Target: Chalcone isomerase domain-containing protein, from Bacteria

Target sequence: MPPRPRPSPAPRLPSGGSSLPFPCLRPGKEEEPVRCVRHIGWGLVLFLAALPGAAQGAEVGGVSFVDEAEVGGVRLAVRGCGVLFAFGFIRAYAACFYLPAGVPAEQALAEVPRRLEIEYFRPIAARDFGRATEAGVARNASLAAFERLRPAIEALNALYRDVKPGDRYALAYAPGAGTTLSLNGLPLGTVPGSEFAAALFAIWLGDNPLDPRLKAALRGDP

Starting binder sequence: SRRERRQRRELAEFLAAFPDFLASLPPDADFDAPMADFLKQFPDLTESEDFMDKLIKIYYENQ

Co-folded model of the target and the binder:
């Protein structure tokens, strides 16, 4: 019998108020969870503002995310964004979470369309994504649920690719259709199941999240 | 360069000390502050992008 994963994730208590006893080998001013826009650059912002249909954006961790996305024909708005600091200080990635307008953060794991978009700052191997997925699901699921979900976890893990800095994954759940993993806008595949989708997104948004500060940021909590 | 030699020396020291550091932590302890304190011993190493990539791999391996 494989040992159960420990409850509660590895210690990743990035200091809550951006308390920074490691004030940055590279000072990062993007430690606050924000939905707010960062400038893209004076000239670029002017061009975007002058072009019809130019997307608005949130800037997080020095990268831009769109304010809206579409999943299963439903318009989603950004709910919140944050940066994951591995071991509390290494900028691992920036992420934004999207829900339909009017859906409160408490419903993030319900049967609603949702999207999590992540831009990575460091190279990560496909196998490591797979291990993190298994561990993250196990932290938030009973042993029985984890065993039920194992085929879906394996299906998702088969879709992962190595990433390099600047690569962007997206997870998009459409009720009735499943969860689609995309790399840099290219769909890699879809894993069906509402139970799996709830378990997968619980890695970031569940009761035992991989990082509680990132969870609060993705929810848009004050 | 001298910086790269210091980083290489510190990497050897880090690899020698890191297993004992991990073993010293309670199973469900907050990792971030102890890790930040531990890394103060390796000021040149923490400026290495290669080291940061190694730490990210360790982070993902120990999920």

All structures and outcomes here come from computer prediction, and none has been measured.

## Design 1

Q: How does I56L, in the binder's third helix, compare with the starting design?

A: It underperforms in silico. I56 nestles among target residues I90, A92, R122 and I124, whereas the leucine variant cannot be placed reliably on the target. Leucine is just as hydrophobic but branches farther from the backbone, which suggests that shape matters here.

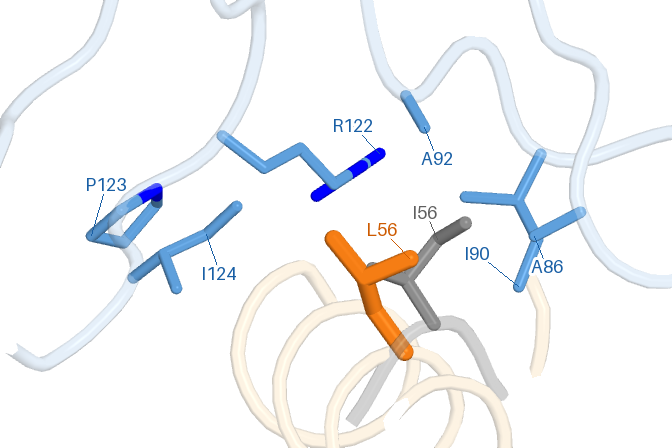
I56L near target I90, A92, R122 and I124, with the old side chain gray, the new one orange and target residues blue. These views use one predicted model apiece and draw its polar contacts as dashes; the text goes by what most predictions agree on, which may be fewer bonds.

## Design 2

Q: What follows from D53A, in the same helix?

A: Computed binding goes down sharply. D53 forms a salt bridge with target R122 and rests against P123. Alanine has neither the charge nor the reach for that bridge, a likely reason the model finds no convincing binding arrangement.

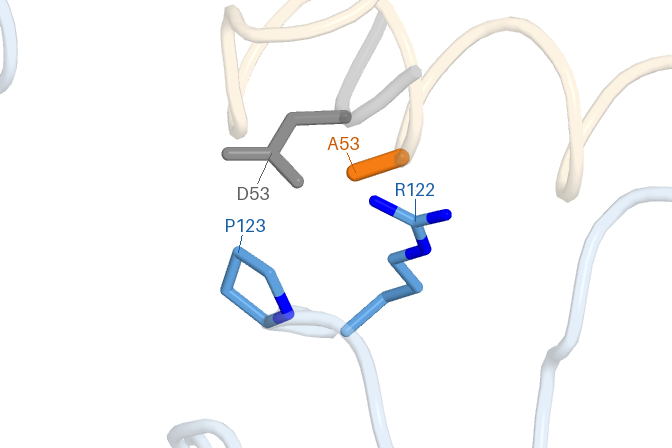
D53A beside target R122 and P123.

## Design 3

Q: What does Q63W do at the binder's C-terminus?

A: It scores far below the starting design. Q63 lies against target A132. With tryptophan, the binder's position becomes uncertain, perhaps because a rigid double ring is harder to accommodate than a flexible, polar side chain.

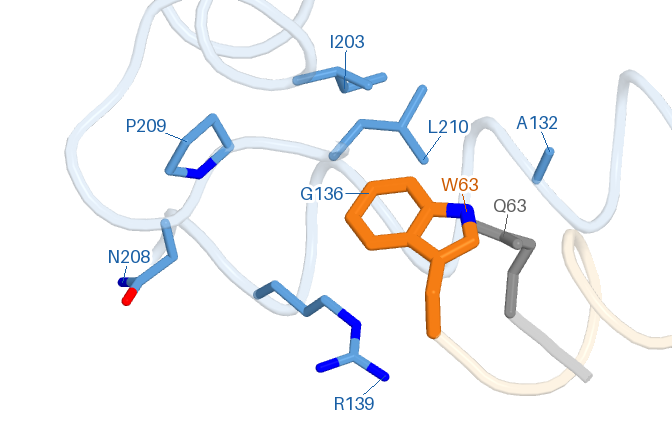
Q63W with target A132, G136, R139 and L210.

## Design 4

Q: How does K57N, in the third helix, fare?

A: It is expected to reduce affinity. K57 forms a salt bridge with target D128, though it also sits near the like-charged R131. The shorter, neutral asparagine yields no dependable model of the complex, so the bridge may be worth more than the repulsion costs.

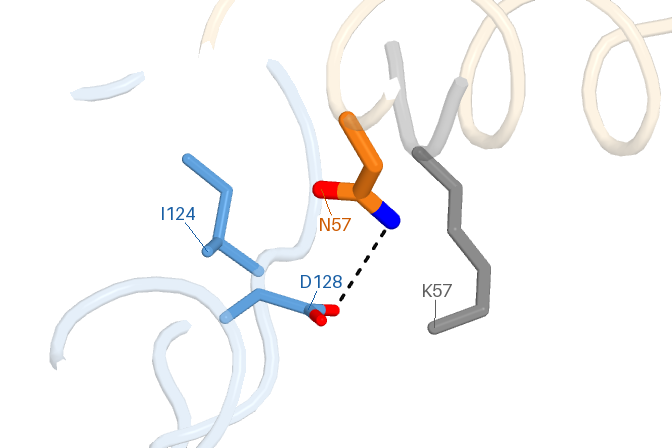
K57N near target I124 and D128.

## Design 5

Q: What is the effect of M52K, also in the third helix?

A: It outperforms the starting design by a wide margin in silico and becomes the running best. M52 touches target F89, I90 and R122. Lysine keeps these contacts, presumably through its long hydrocarbon stem, despite bringing a positive charge near R122.

The binder also shifts, so that its A36 and L39 meet target F87 and its T46 meets F89. This closer fit around the two rings may explain the gain better than the lysine's own contacts do.

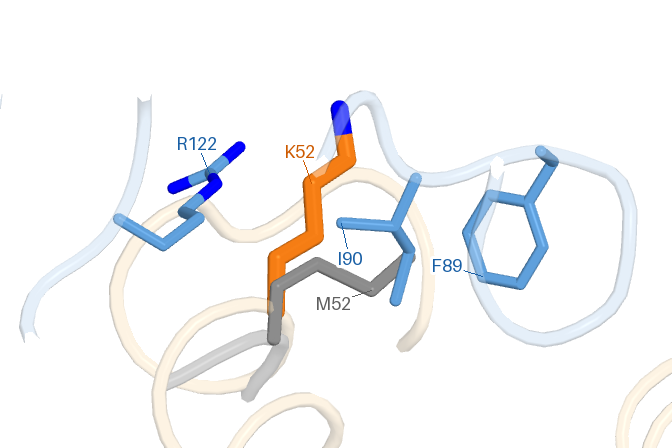
M52K with target F89, I90 and R122, the old binder laid onto the new pose.

## Design 6

Q: With K52 in place, what comes of F18Y in the first helix?

A: It scores below the running best. F18 has no consistent contact with the target, while tyrosine touches target F87 and hydrogen-bonds to its backbone. The binder moves, bringing its F14 against F87 and F89 and its F31 against G88. However, binder F31, M35 and A36 all lose F87, and the new contacts apparently do not make up for that.

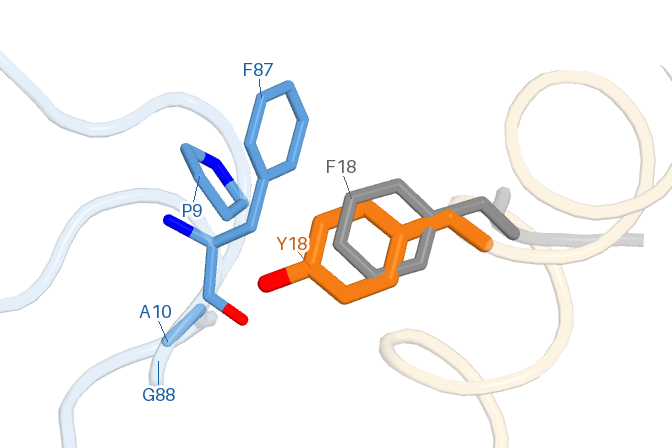
F18Y near target F87 and G88, the old binder laid onto the new pose.

## Design 7

Q: How does I56K, in the third helix, compare with the running best?

A: It is predicted to be very harmful. In the running best, I56 sits against target I90, A92 and R122, and the lysine variant has no trustworthy placement. Burying a charge in this largely nonpolar spot beside an arginine is probably costly. Together with I56L, this points to a need for both the shape and the hydrophobicity of isoleucine.

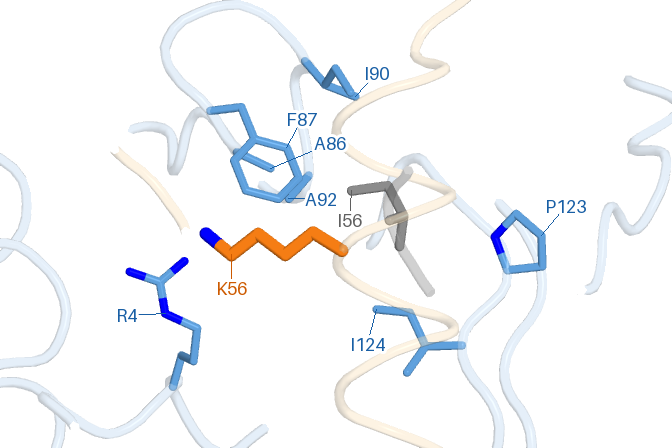
I56K near target I90, A92 and I124, the variant laid onto the earlier design's pose.

## Design 8

Q: What happens with M35I, in the second helix?

A: Computed binding goes down steeply. M35 leans on the ring of target F87, but with isoleucine the model cannot settle on a complex. Methionine's flexible, unbranched chain may mold to the ring in a way that a stiffer, branched one cannot.

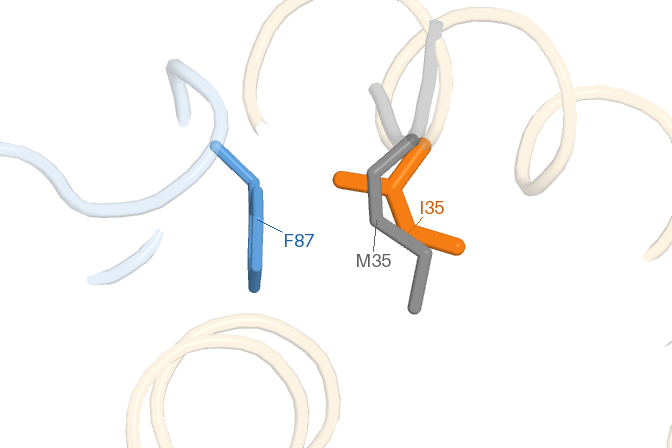
M35I beside target F87, the variant laid onto the earlier design's pose.

## Design 9

Q: Where does E49A, early in the third helix, leave the design?

A: Far below the running best in its score. E49 holds target R122 through a salt bridge and a backbone hydrogen bond. Alanine only grazes R122, and the binder shifts. As with D53A, the result suggests that the acidic partners of this arginine help anchor the interface.

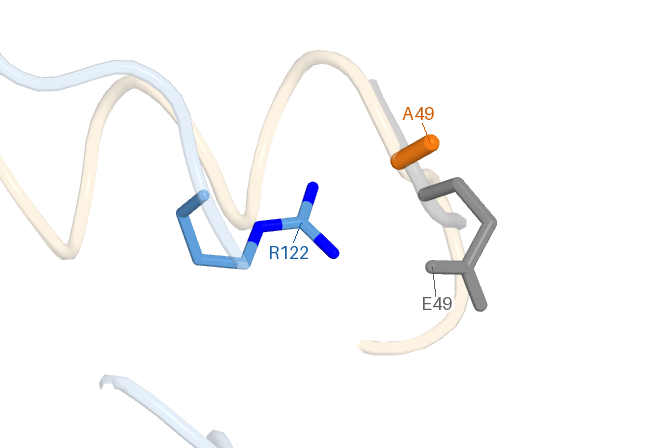
E49A beside target R122.

## Design 10

Q: What does T46E do in the loop before the third helix?

A: It is expected to reduce affinity. T46 rests against target F89, whereas glutamate makes no lasting contact with the target and the binder changes position. A small, uncharged side chain seems a better neighbor for this ring than a long, acidic one.

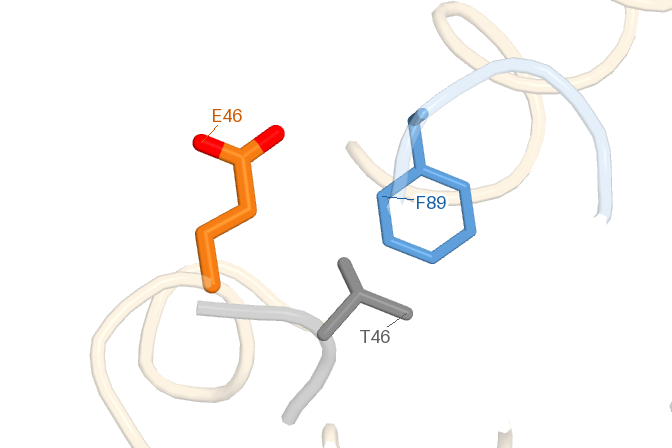
T46E near target F89.

## Design 11

Q: How does E61Q, near the end of the third helix, perform?

A: Computed binding goes up, and this design becomes the running best, carrying both M52K and E61Q. E61 places a negative charge close to target D128. Glutamine is similar in size but neutral, and it hydrogen-bonds to D128, plausibly turning repulsion into attraction. The binder also adjusts, and its Y60 regains a contact with target F129 that it had in the starting design.

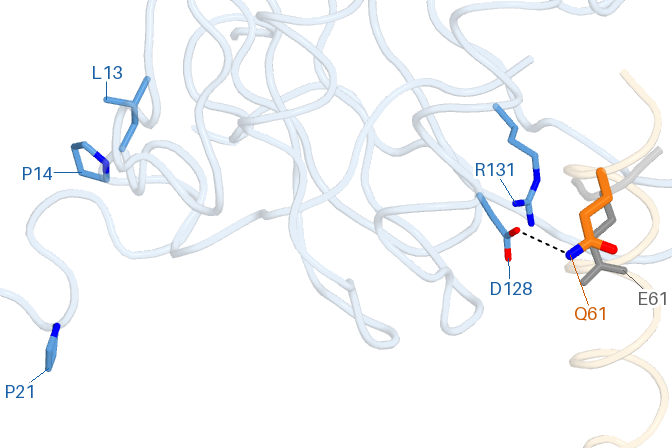
E61Q with target D128 and R131.

## Design 12

Q: What is the outcome of Y60K, one position earlier?

A: It underperforms heavily in silico. Y60 fits among target I124, D128, F129 and A132, while the lysine variant gives no credible bound structure. Lysine could in principle pair with D128, but this mostly hydrophobic site appears to need the broad surface of a ring.

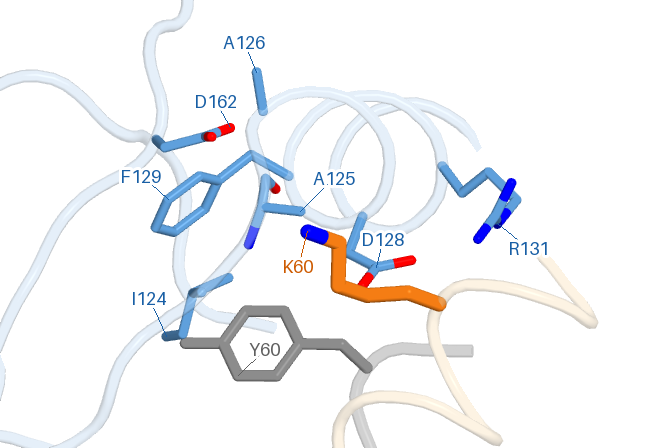
Y60K near target I124, D128 and F129, the variant laid onto the earlier design's pose.

## Design 13

Q: How does L39M, in the second helix, turn out?

A: It scores below the running best. L39 spans target F87 and F89, but methionine reaches only F89, and binder A36 loses F87 as well. Binder D32 picks up F87 and G88, while also coming close to the like-charged target D211. Thinner hydrophobic cover on F87 and the added repulsion could both contribute.

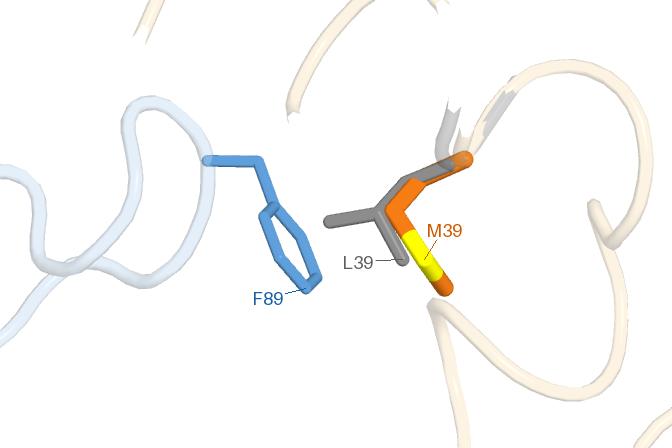
L39M beside target F89, the old binder laid onto the new pose.

## Design 14

Q: What does I58K, in the third helix, bring?

A: It is expected to reduce affinity greatly. I58 only brushes target F87, and lysine has no persistent target contact, so the direct change hardly explains so large an effect. Binder L39 also loses F87, hinting that I58 helps hold the binder's helices in position around the ring.

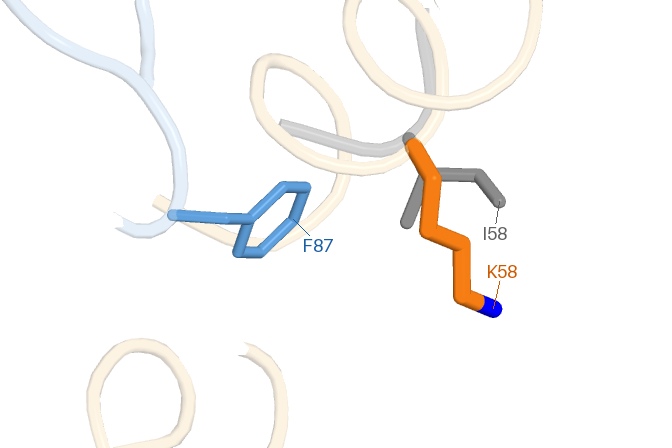
I58K near target F87.

## Design 15

Q: And what of I58W at the same position?

A: It is predicted to be very harmful. Tryptophan makes fuller contact with target F87 than isoleucine does, but the binder shifts and its A36 and L39 lose that ring. Binder K52 gains target F89, and binder D32 hydrogen-bonds to the F87 backbone while approaching the like-charged D211. Both substitutions at position 58 separate L39 from F87, which supports a structural role for isoleucine.

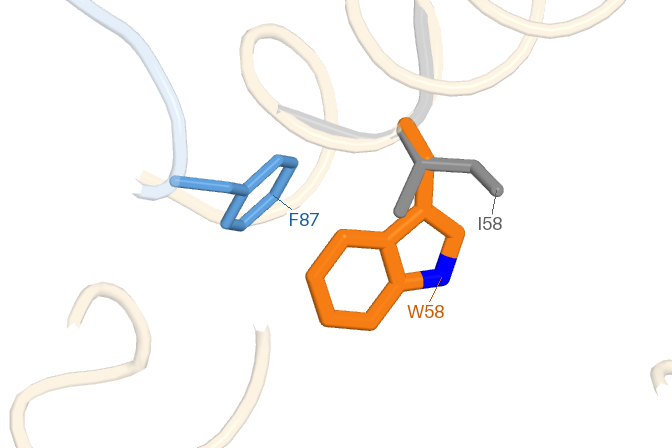
I58W beside target F87.

## The final design

The best design overall is design 11, with M52K and E61Q. It scores far above the starting design, and its interface is predicted with confidence.

Final binder sequence: SRRERRQRRELAEFLAAFPDFLASLPPDADFDAPMADFLKQFPDLTESEDFKDKLIKIYYQNQ

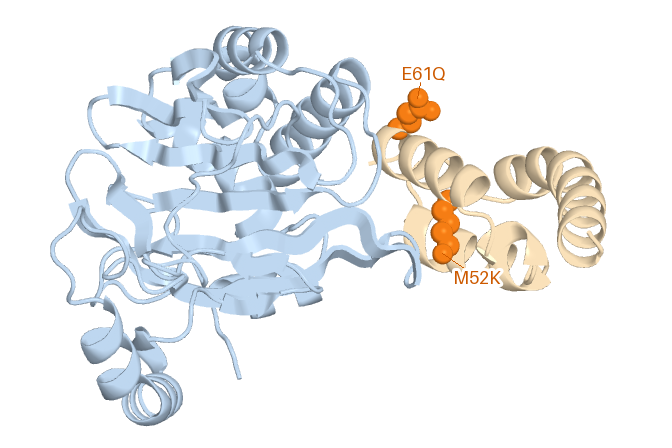
The whole final complex, with the target pale blue, the binder pale orange and the changed side chains K52 and Q61 as orange spheres.

## What this target wants

The predictions favor close, mostly nonpolar cover for target F87 and F89. Binder F31, M35, A36, L39, L55 and Y59 surround F87, while L39, T46 and L55 meet F89. Among the residues tried, the preferred ones are flexible methionine at 35, leucine at 39, small threonine at 46 and isoleucine in a likely supporting role at 58. Farther along the interface, they favor isoleucine at binder position 56, against target I90 and A92, and aromatic Y60, against target I124, F129 and A132.

Around target R122, the predictions favor acids at binder positions 49 and 53, with lysine preferred to methionine at 52. Target D128 is best served by positive K57 and neutral, hydrogen-bonding Q61. Glutamine is preferred to tryptophan at the binder's C-terminus, where Q63 in the final model touches target M1 and makes a backbone hydrogen bond with R139.

The changes they disfavor are removing the salt bridges to R122 or D128, placing an acid beside D128, putting a charge at binder position 46, 56, 58 or 60, and gaining a new contact at the expense of the existing fit around F87.